Substitutions in a minibinder against a Marinomonas cold-shock domain protein

The target is a cold-shock DNA-binding domain protein from Marinomonas, a member of a family that typically holds single-stranded nucleic acids against exposed aromatic side chains. The site is a face of its beta sheet, together with the adjoining loops.

Target sequence: MQRLTGNVKWFNDAKGIGFIKREADTDVFVHYKSISCTGHKTLKKGQSVSFVLTKTDFGLQAMDVQVENSVTQPAHKDINEQAVGH

The starting design is a helical minibinder of 80 residues: SARRRLRRLIRRFLRVVKRDPKEADRTLRRIIEVLMKNPKIRRSFGAIFLGLMYMAQIGGADVRKRILAEMLEKEEAANQ

This is the structural model for those sequences.
Amino acid sequence: MQRLTGNVKWFNDAKGIGFIKREADTDVFVHYKSISCTGHKTLKKGQSVSFVLTKTDFGLQAMDVQVENSVTQPAHKDINEQAVGH
Amino acid sequence: SARRRLRRLIRRFLRVVKRDPKEADRTLRRIIEVLMKNPKIRRSFGAIFLGLMYMAQIGGADVRKRILAEMLEKEEAANQ
Repeated sequence: MQRLTGNVKWFNDAKGIGFIKREADTDVFVHYKSISCTGHKTLKKGQSVSFVLTKTDFGLQAMDVQVENSVTQPAHKDINEQAVGH
Repeated sequence: SARRRLRRLIRRFLRVVKRDPKEADRTLRRIIEVLMKNPKIRRSFGAIFLGLMYMAQIGGADVRKRILAEMLEKEEAANQ
């Protein structure tokens, strides 16, 4: 199993597609059906995500995409976010 | 060259995508044909090409425009 991380480059809700950028590596395509979250399957620019990288004949695609909510520890912060876990 | 023809086609698509959807569709098919005939160029776009193939099926001027604009930007950067 090869689970990688990246940040959402952009995602268009109406069409259900977007791209994930990776540090020093190529972008990865994402389709909304591959987002593994409960509720509305969407992404926002800048979100940290984890995913399984899948190589297709036409490019790299992310599967099992999960949003990593409190990961922005740059710094952490402290929890800053932990904030999300109120 | 194939790269010059690709850039010309992308610029044409971006010019007509809103005002002439049928010409935009024809131009998109030509872009895909050029990429399929030139695997090294196509692979240099990576995931962008996969997104283009998807949008060719489902349509959507704004997203198609965004993908092709990124392709043009990548082409111009590689050609510097």

All structures and outcomes described here are predictions, and none rests on a binding measurement.

The site presents the rings of W10, F19, F29, H31 and F58, with I17 among them and K9 and K15 nearby. The binder covers it mainly with helices 4 and 5. Each candidate makes one substitution in the working design, meaning the best design so far, and is compared with it.

The first candidate changes Y to H at position 54, in helix 4, and underperforms the starting design in silico by a wide margin. The tyrosine rests against target I17, F29 and H31 and hydrogen bonds to H31. With histidine, no reliable complex is predicted. The smaller, more polar ring probably cannot both cover the hydrophobic patch and reach H31.

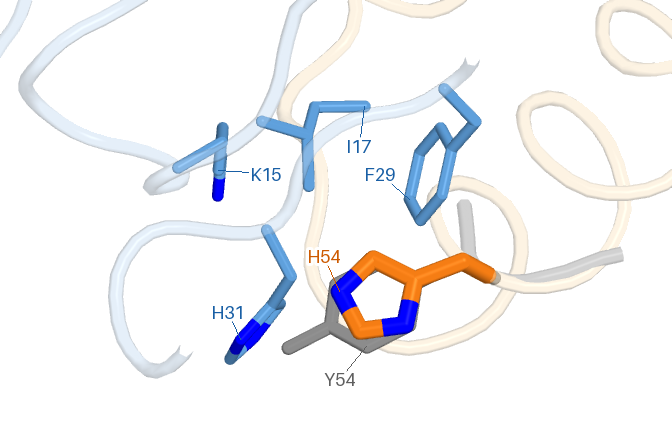
Y to H at position 54, overlaid on the earlier pose, with the old side chain gray, the new one orange and target K15, I17, F29 and H31 blue. The close-ups each come from a single predicted structure, whose polar contacts are dashed; a bond that most other predictions lack is treated as absent in the text.

Changing R to M at position 66, in helix 5, gives a candidate that greatly underperforms in silico. The arginine lies against target W10, whereas the methionine variant cannot be placed with confidence. Arginine's flat, charged end can stack on tryptophan in a cation-pi interaction, which methionine cannot supply.

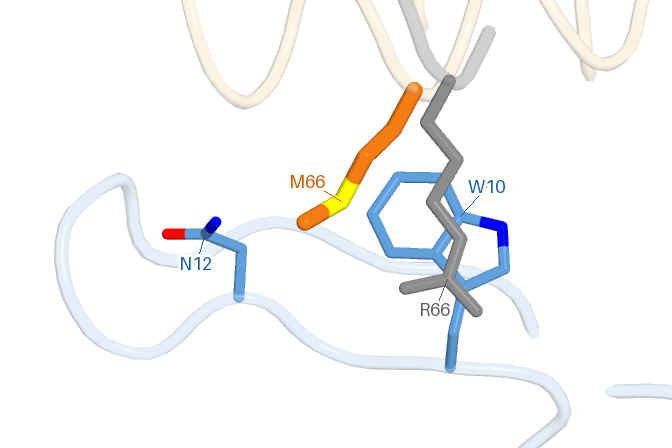
R to M at position 66, beside target W10 and N12.

With L to Y at position 50, in helix 4, the design underperforms severely in silico. The leucine sits among target F29, F58, G59 and Q61, where the sheet meets a loop. Tyrosine leaves the binding geometry uncertain, plausibly because its long, rigid ring is too large for that recess.

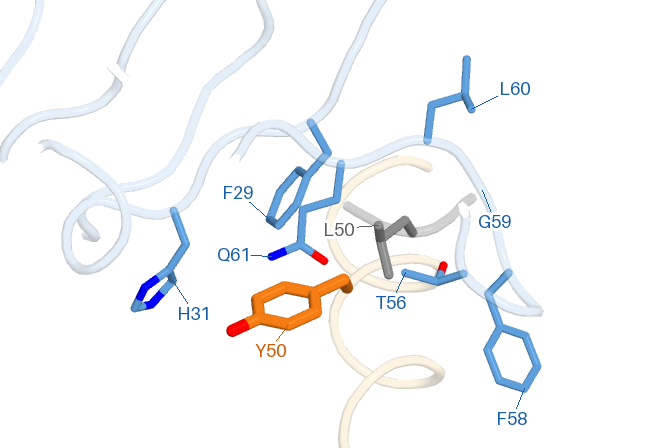
L to Y at position 50, with target F29, F58, G59 and Q61 among its neighbors.

Next comes A to L at position 47, also in helix 4, which underperforms heavily in silico. Alanine fits against target F19, V28 and F29, and the leucine variant has no dependable pose. Extra hydrophobic surface helps only where there is room, and the helix probably runs too close to the sheet here.

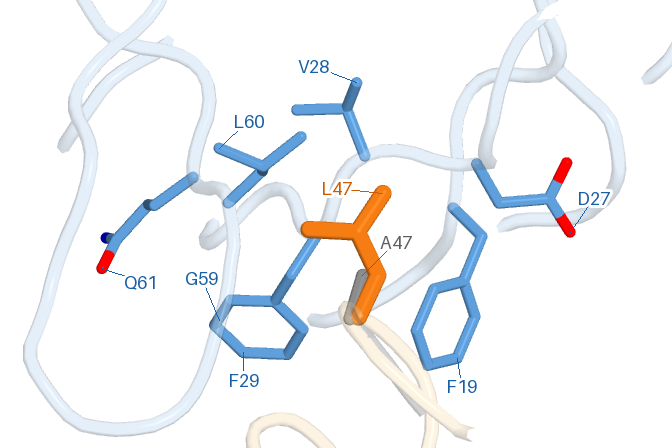
A to L at position 47, overlaid on the earlier pose near target F19, D27, V28 and F29.

A candidate with R to G at position 66 underperforms by a large margin in silico. Glycine removes the side chain that meets target W10, and no convincing complex emerges. It may also loosen helix 5, but helix-friendly methionine fails too, so loss of the arginine contact is the simpler inference.

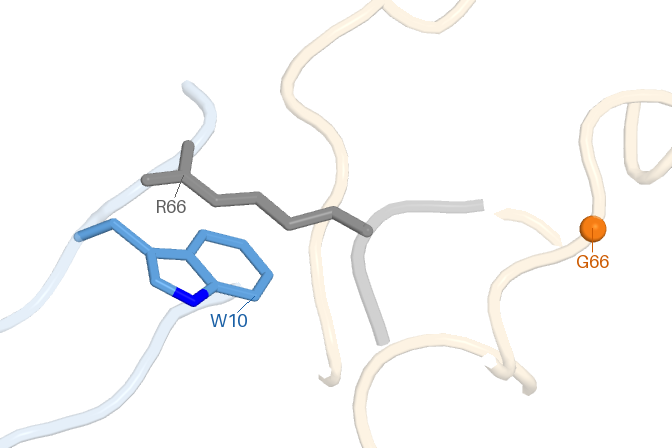
R to G at position 66, overlaid on the earlier pose beside target W10.

The substitution of F to Y at position 49, in helix 4, sharply underperforms in silico. The phenylalanine contacts target F58, as do binder M36 and L50. Adding just a hydroxyl makes the pose unreliable, perhaps because this hydrophobic cluster offers a polar group neither space nor a partner.

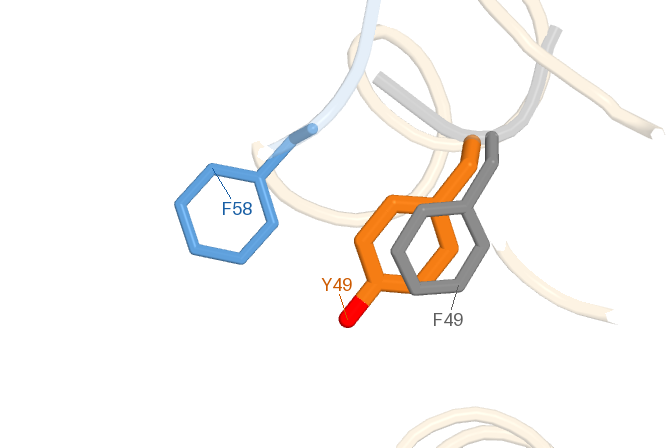
F to Y at position 49, next to target F58.

Changing I to L at position 48, in helix 4, yields a candidate that far outperforms the starting design in silico. Isoleucine only grazes target F19, while leucine settles against the ring. The two are the same size, but leucine branches one carbon farther from the backbone, which probably puts its bulk within reach of F19 and also suits a helix better. The working design now carries L48.

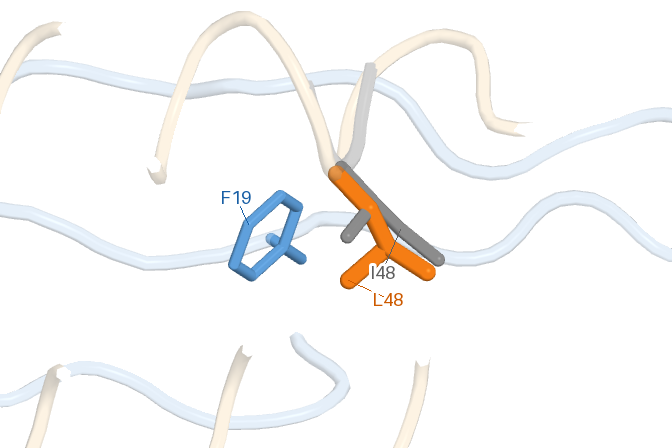
I to L at position 48, next to target F19.

From there, L to V at position 48 strongly underperforms in silico. The leucine contact with target F19 gives way to an uncertain pose. Valine branches near the backbone like isoleucine and is shorter still, supporting the idea that shape and reach matter here. L48 stays.

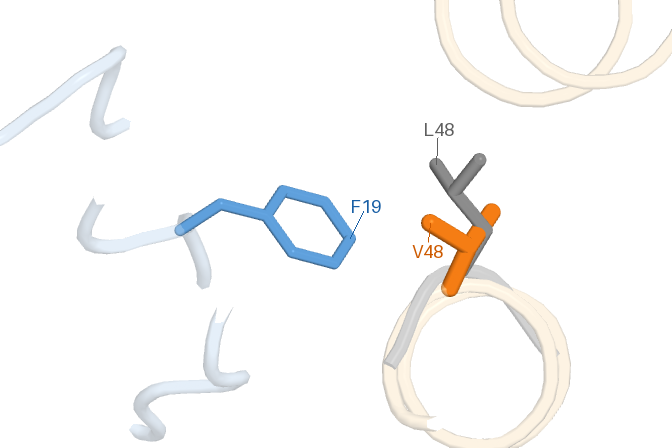
L to V at position 48, overlaid on the earlier pose beside target F19.

In the loop between helices 4 and 5, G to D at position 60 underperforms greatly in silico. Glycine scarcely meets target K15, and aspartate makes fuller contact with it. An acid beside a lysine looks attractive, so the contacts do not explain the result. The loop may need a backbone shape that glycine adopts more easily.

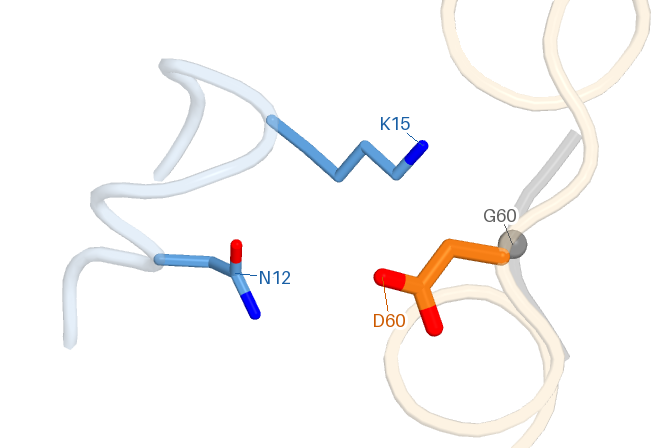
G to D at position 60, near target N12 and K15.

In the loop before helix 4, G to D at position 46 outperforms the working design in silico. Glycine only brushes target F58 and G59, whereas aspartate lies against target L60 and hydrogen bonds to its backbone. A short polar side chain appears to give this loop an extra hold on the edge of the site. D46 is carried forward.

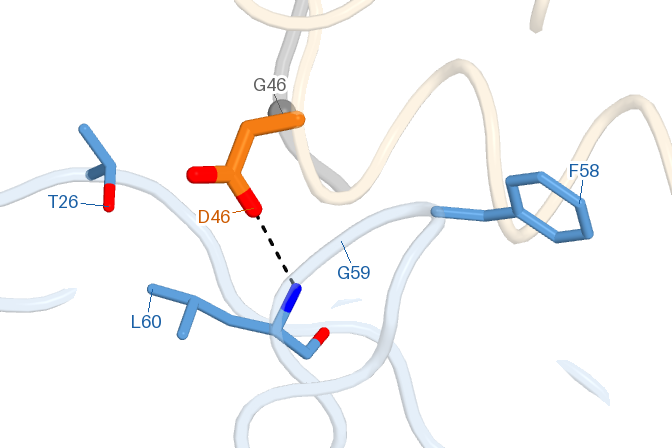
G to D at position 46, with target T26, F58, G59 and L60.

The next candidate, A to G at position 47, outperforms the updated working design in silico. Alanine's contacts with target F19, V28 and F29 are replaced by a hydrogen bond between the backbones of the glycine and target D27. Losing the methyl group probably lets the chains approach more closely, which also fits the poor result with leucine.

The neighbors adjust as well. Binder R42 gains a hydrogen bond to the backbone of target D57, binder D46 meets target T26, and binder L48 meets target D27. Meanwhile, D46 gives up its hydrogen bond to target L60, and binder V63 leaves target K15. The benefit may come from this whole rearrangement. G47 joins D46 and L48 in the working design.

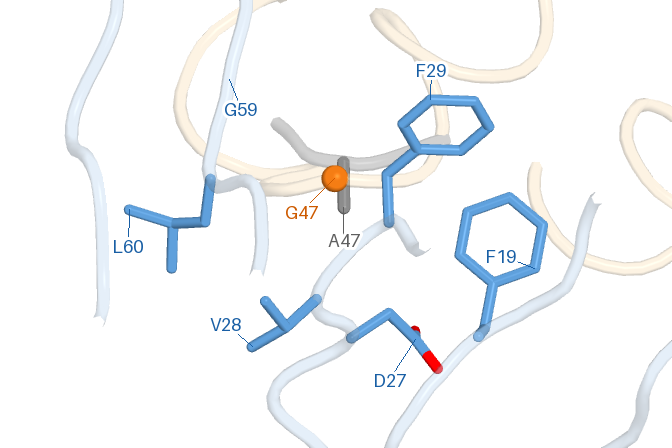
A to G at position 47, near target F19, D27, V28 and F29.

With Y to L at position 54, the candidate underperforms in silico. Leucine hardly reaches target I17, F29 and H31 and cannot make tyrosine's hydrogen bond to H31. The backbone of binder G59 also loses its hydrogen bond to target K15. Together with the histidine result, this suggests a need for both a large ring and a far-reaching polar tip.

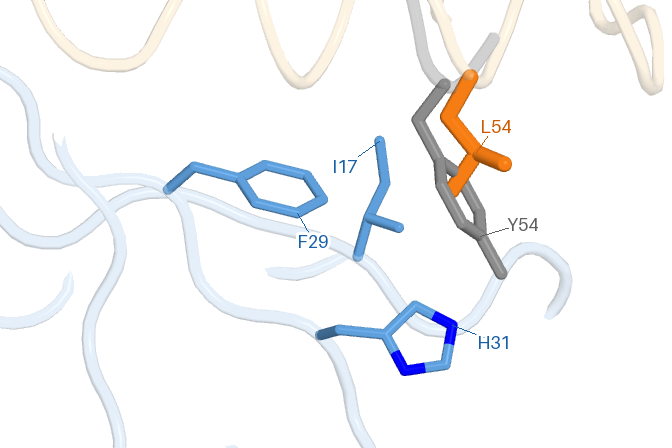
Y to L at position 54, facing target I17, F29 and H31.

Changing D to N at position 46 leaves performance in silico about level. Asparagine has nearly the same shape as aspartate and keeps the contacts with target T26 and L60, so the negative charge seems to matter little. The working design retains D46.

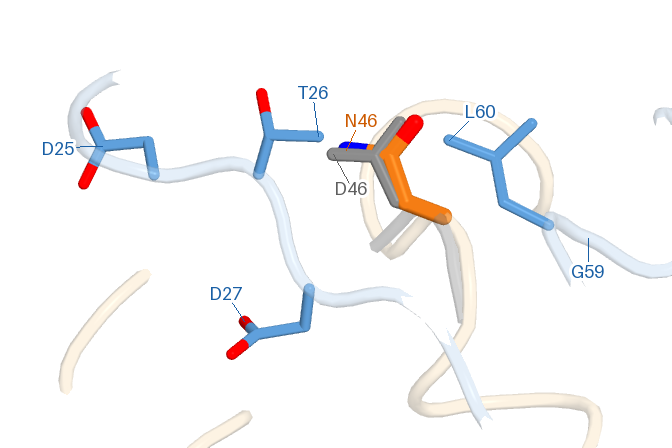
D to N at position 46, with target D25, T26, D27, G59 and L60.

In helix 5, E to F at position 70 underperforms drastically in silico. Glutamate forms a salt bridge with target K9 and a hydrogen bond to target W10, although it also sits near the like charge of target D27. Phenylalanine can make neither bond, and its complex is not confidently predicted. Those polar links seem worth more than relief from repulsion or another ring near W10.

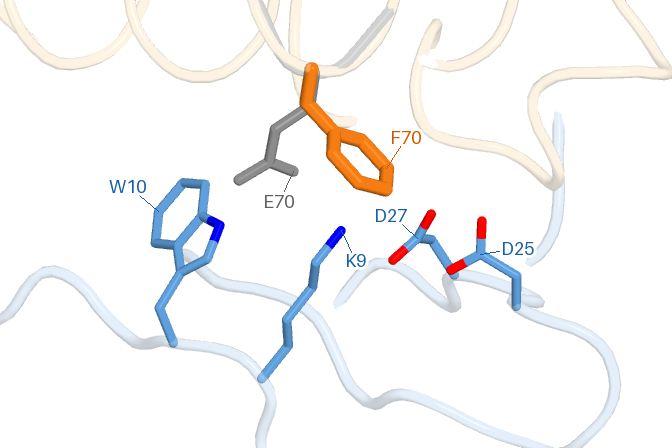
E to F at position 70, overlaid on the earlier pose with target K9, W10, D25 and D27.

A candidate carrying L to K at position 48 underperforms by a wide margin in silico. Lysine still touches target F19 and turns leucine's contact with target D27 into a salt bridge, but it brings a positive charge close to target K9. Binder K74 loses its own salt bridge with D27 and its hydrogen bond to the backbone of target D25. At target K15, binder G59 loses its hydrogen bond while binder V63 regains contact. The new salt bridge therefore appears to displace an existing one while adding repulsion.

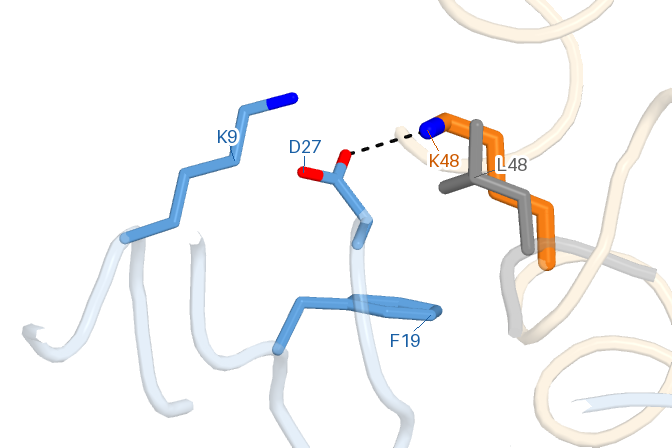
L to K at position 48, among target K9, F19 and D27.

The substitution of F to R at position 49 heavily underperforms in silico. The ring that meets target F58 is gone, and the binder's placement becomes doubtful. Arginine can pair with aromatic residues, but this result and the tyrosine one suggest that this spot needs a nonpolar partner.

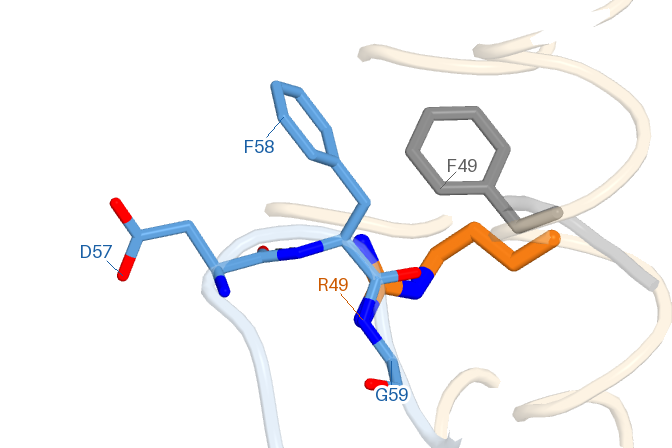
F to R at position 49, near target D57, F58 and G59.

In helix 4, M to V at position 55 roughly matches the working design in silico. Methionine touches target K15 and I17, while the shorter valine reaches only I17. The lost contact seems dispensable, perhaps because binder I58 and G59 also engage K15. M55 is kept.

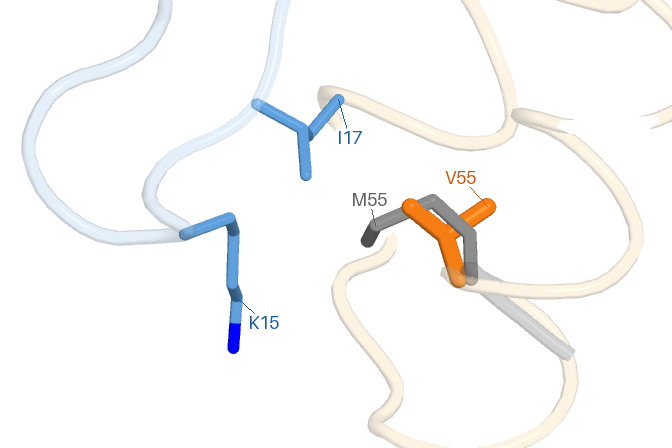
M to V at position 55, beside target K15 and I17.

With K to E at position 74, in helix 5, the design underperforms severely in silico. Lysine forms salt bridges with target D25 and D27 and hydrogen bonds to the D25 backbone. Glutamate loses these links and puts a negative charge near D27, which is the likely cause. Farther away, binder R42 loses its bond to target D57, and binder L48 parts from target D27. Binder D46 gains hydrogen bonds to target T26 and L60, and binder V63 touches target K15, but these gains do not compensate.

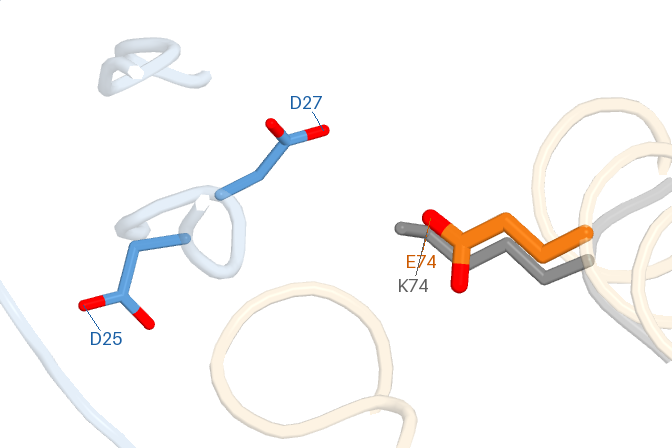
K to E at position 74, facing target D25 and D27.

Changing R to L at position 42, in helix 3, produces a candidate that greatly underperforms in silico. Arginine donates a hydrogen bond to the backbone of target D57, which the leucine side chain cannot do, and no trustworthy pose results. The arginine may help hold the target loop that carries F58 against the binder.

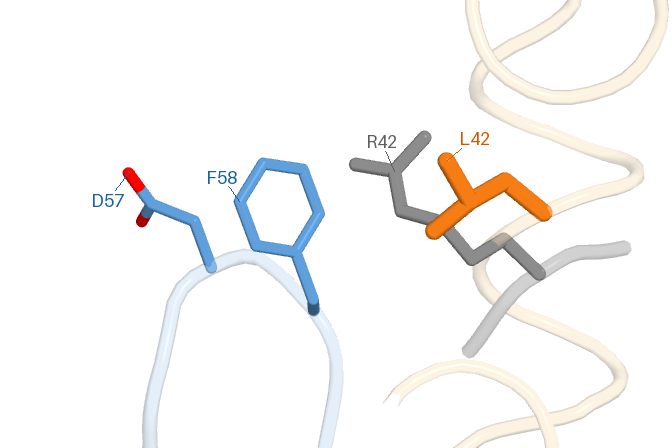
R to L at position 42, near target D57 and F58.

The best design overall combines I to L at position 48, G to D at position 46 and A to G at position 47. It far outperforms the starting design in silico, and its interface is predicted with confidence.

Final sequence: SARRRLRRLIRRFLRVVKRDPKEADRTLRRIIEVLMKNPKIRRSFDGLFLGLMYMAQIGGADVRKRILAEMLEKEEAANQ

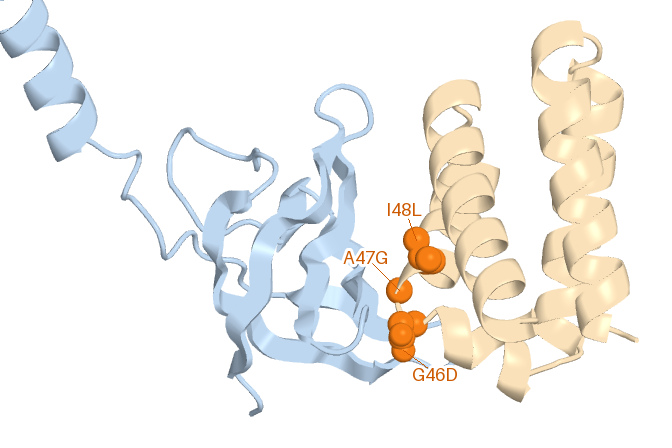
The final complex, with the target pale blue, the binder pale orange and the side chains that differ from the start as orange spheres.

For this target, the predictions favor a binder whose helix 4 closely fits the exposed aromatic face. That means leucine at binder position 48 against target F19, phenylalanine at 49 against target F58, leucine at 50 between target F29 and the F58 loop, and tyrosine at 54 to cover target I17 and F29 and hydrogen bond to H31. At the start of that helix, they favor glycine at 47 for a backbone contact with target D27, and a short polar side chain at 46, either aspartate or asparagine. Position 55 accepts methionine or valine.

Around this core, the predictions favor charged side chains with specific partners: arginine at binder position 42 for the backbone of target D57, arginine at 66 for target W10, glutamate at 70 for target K9 and W10, and lysine at 74 for target D25 and D27. They disfavor added bulk at binder positions 47 and 50, beta-branched side chains or lysine at 48, polar groups at 49, shorter side chains at 54, aspartate in place of the loop glycine at 60, and a negative charge at 74.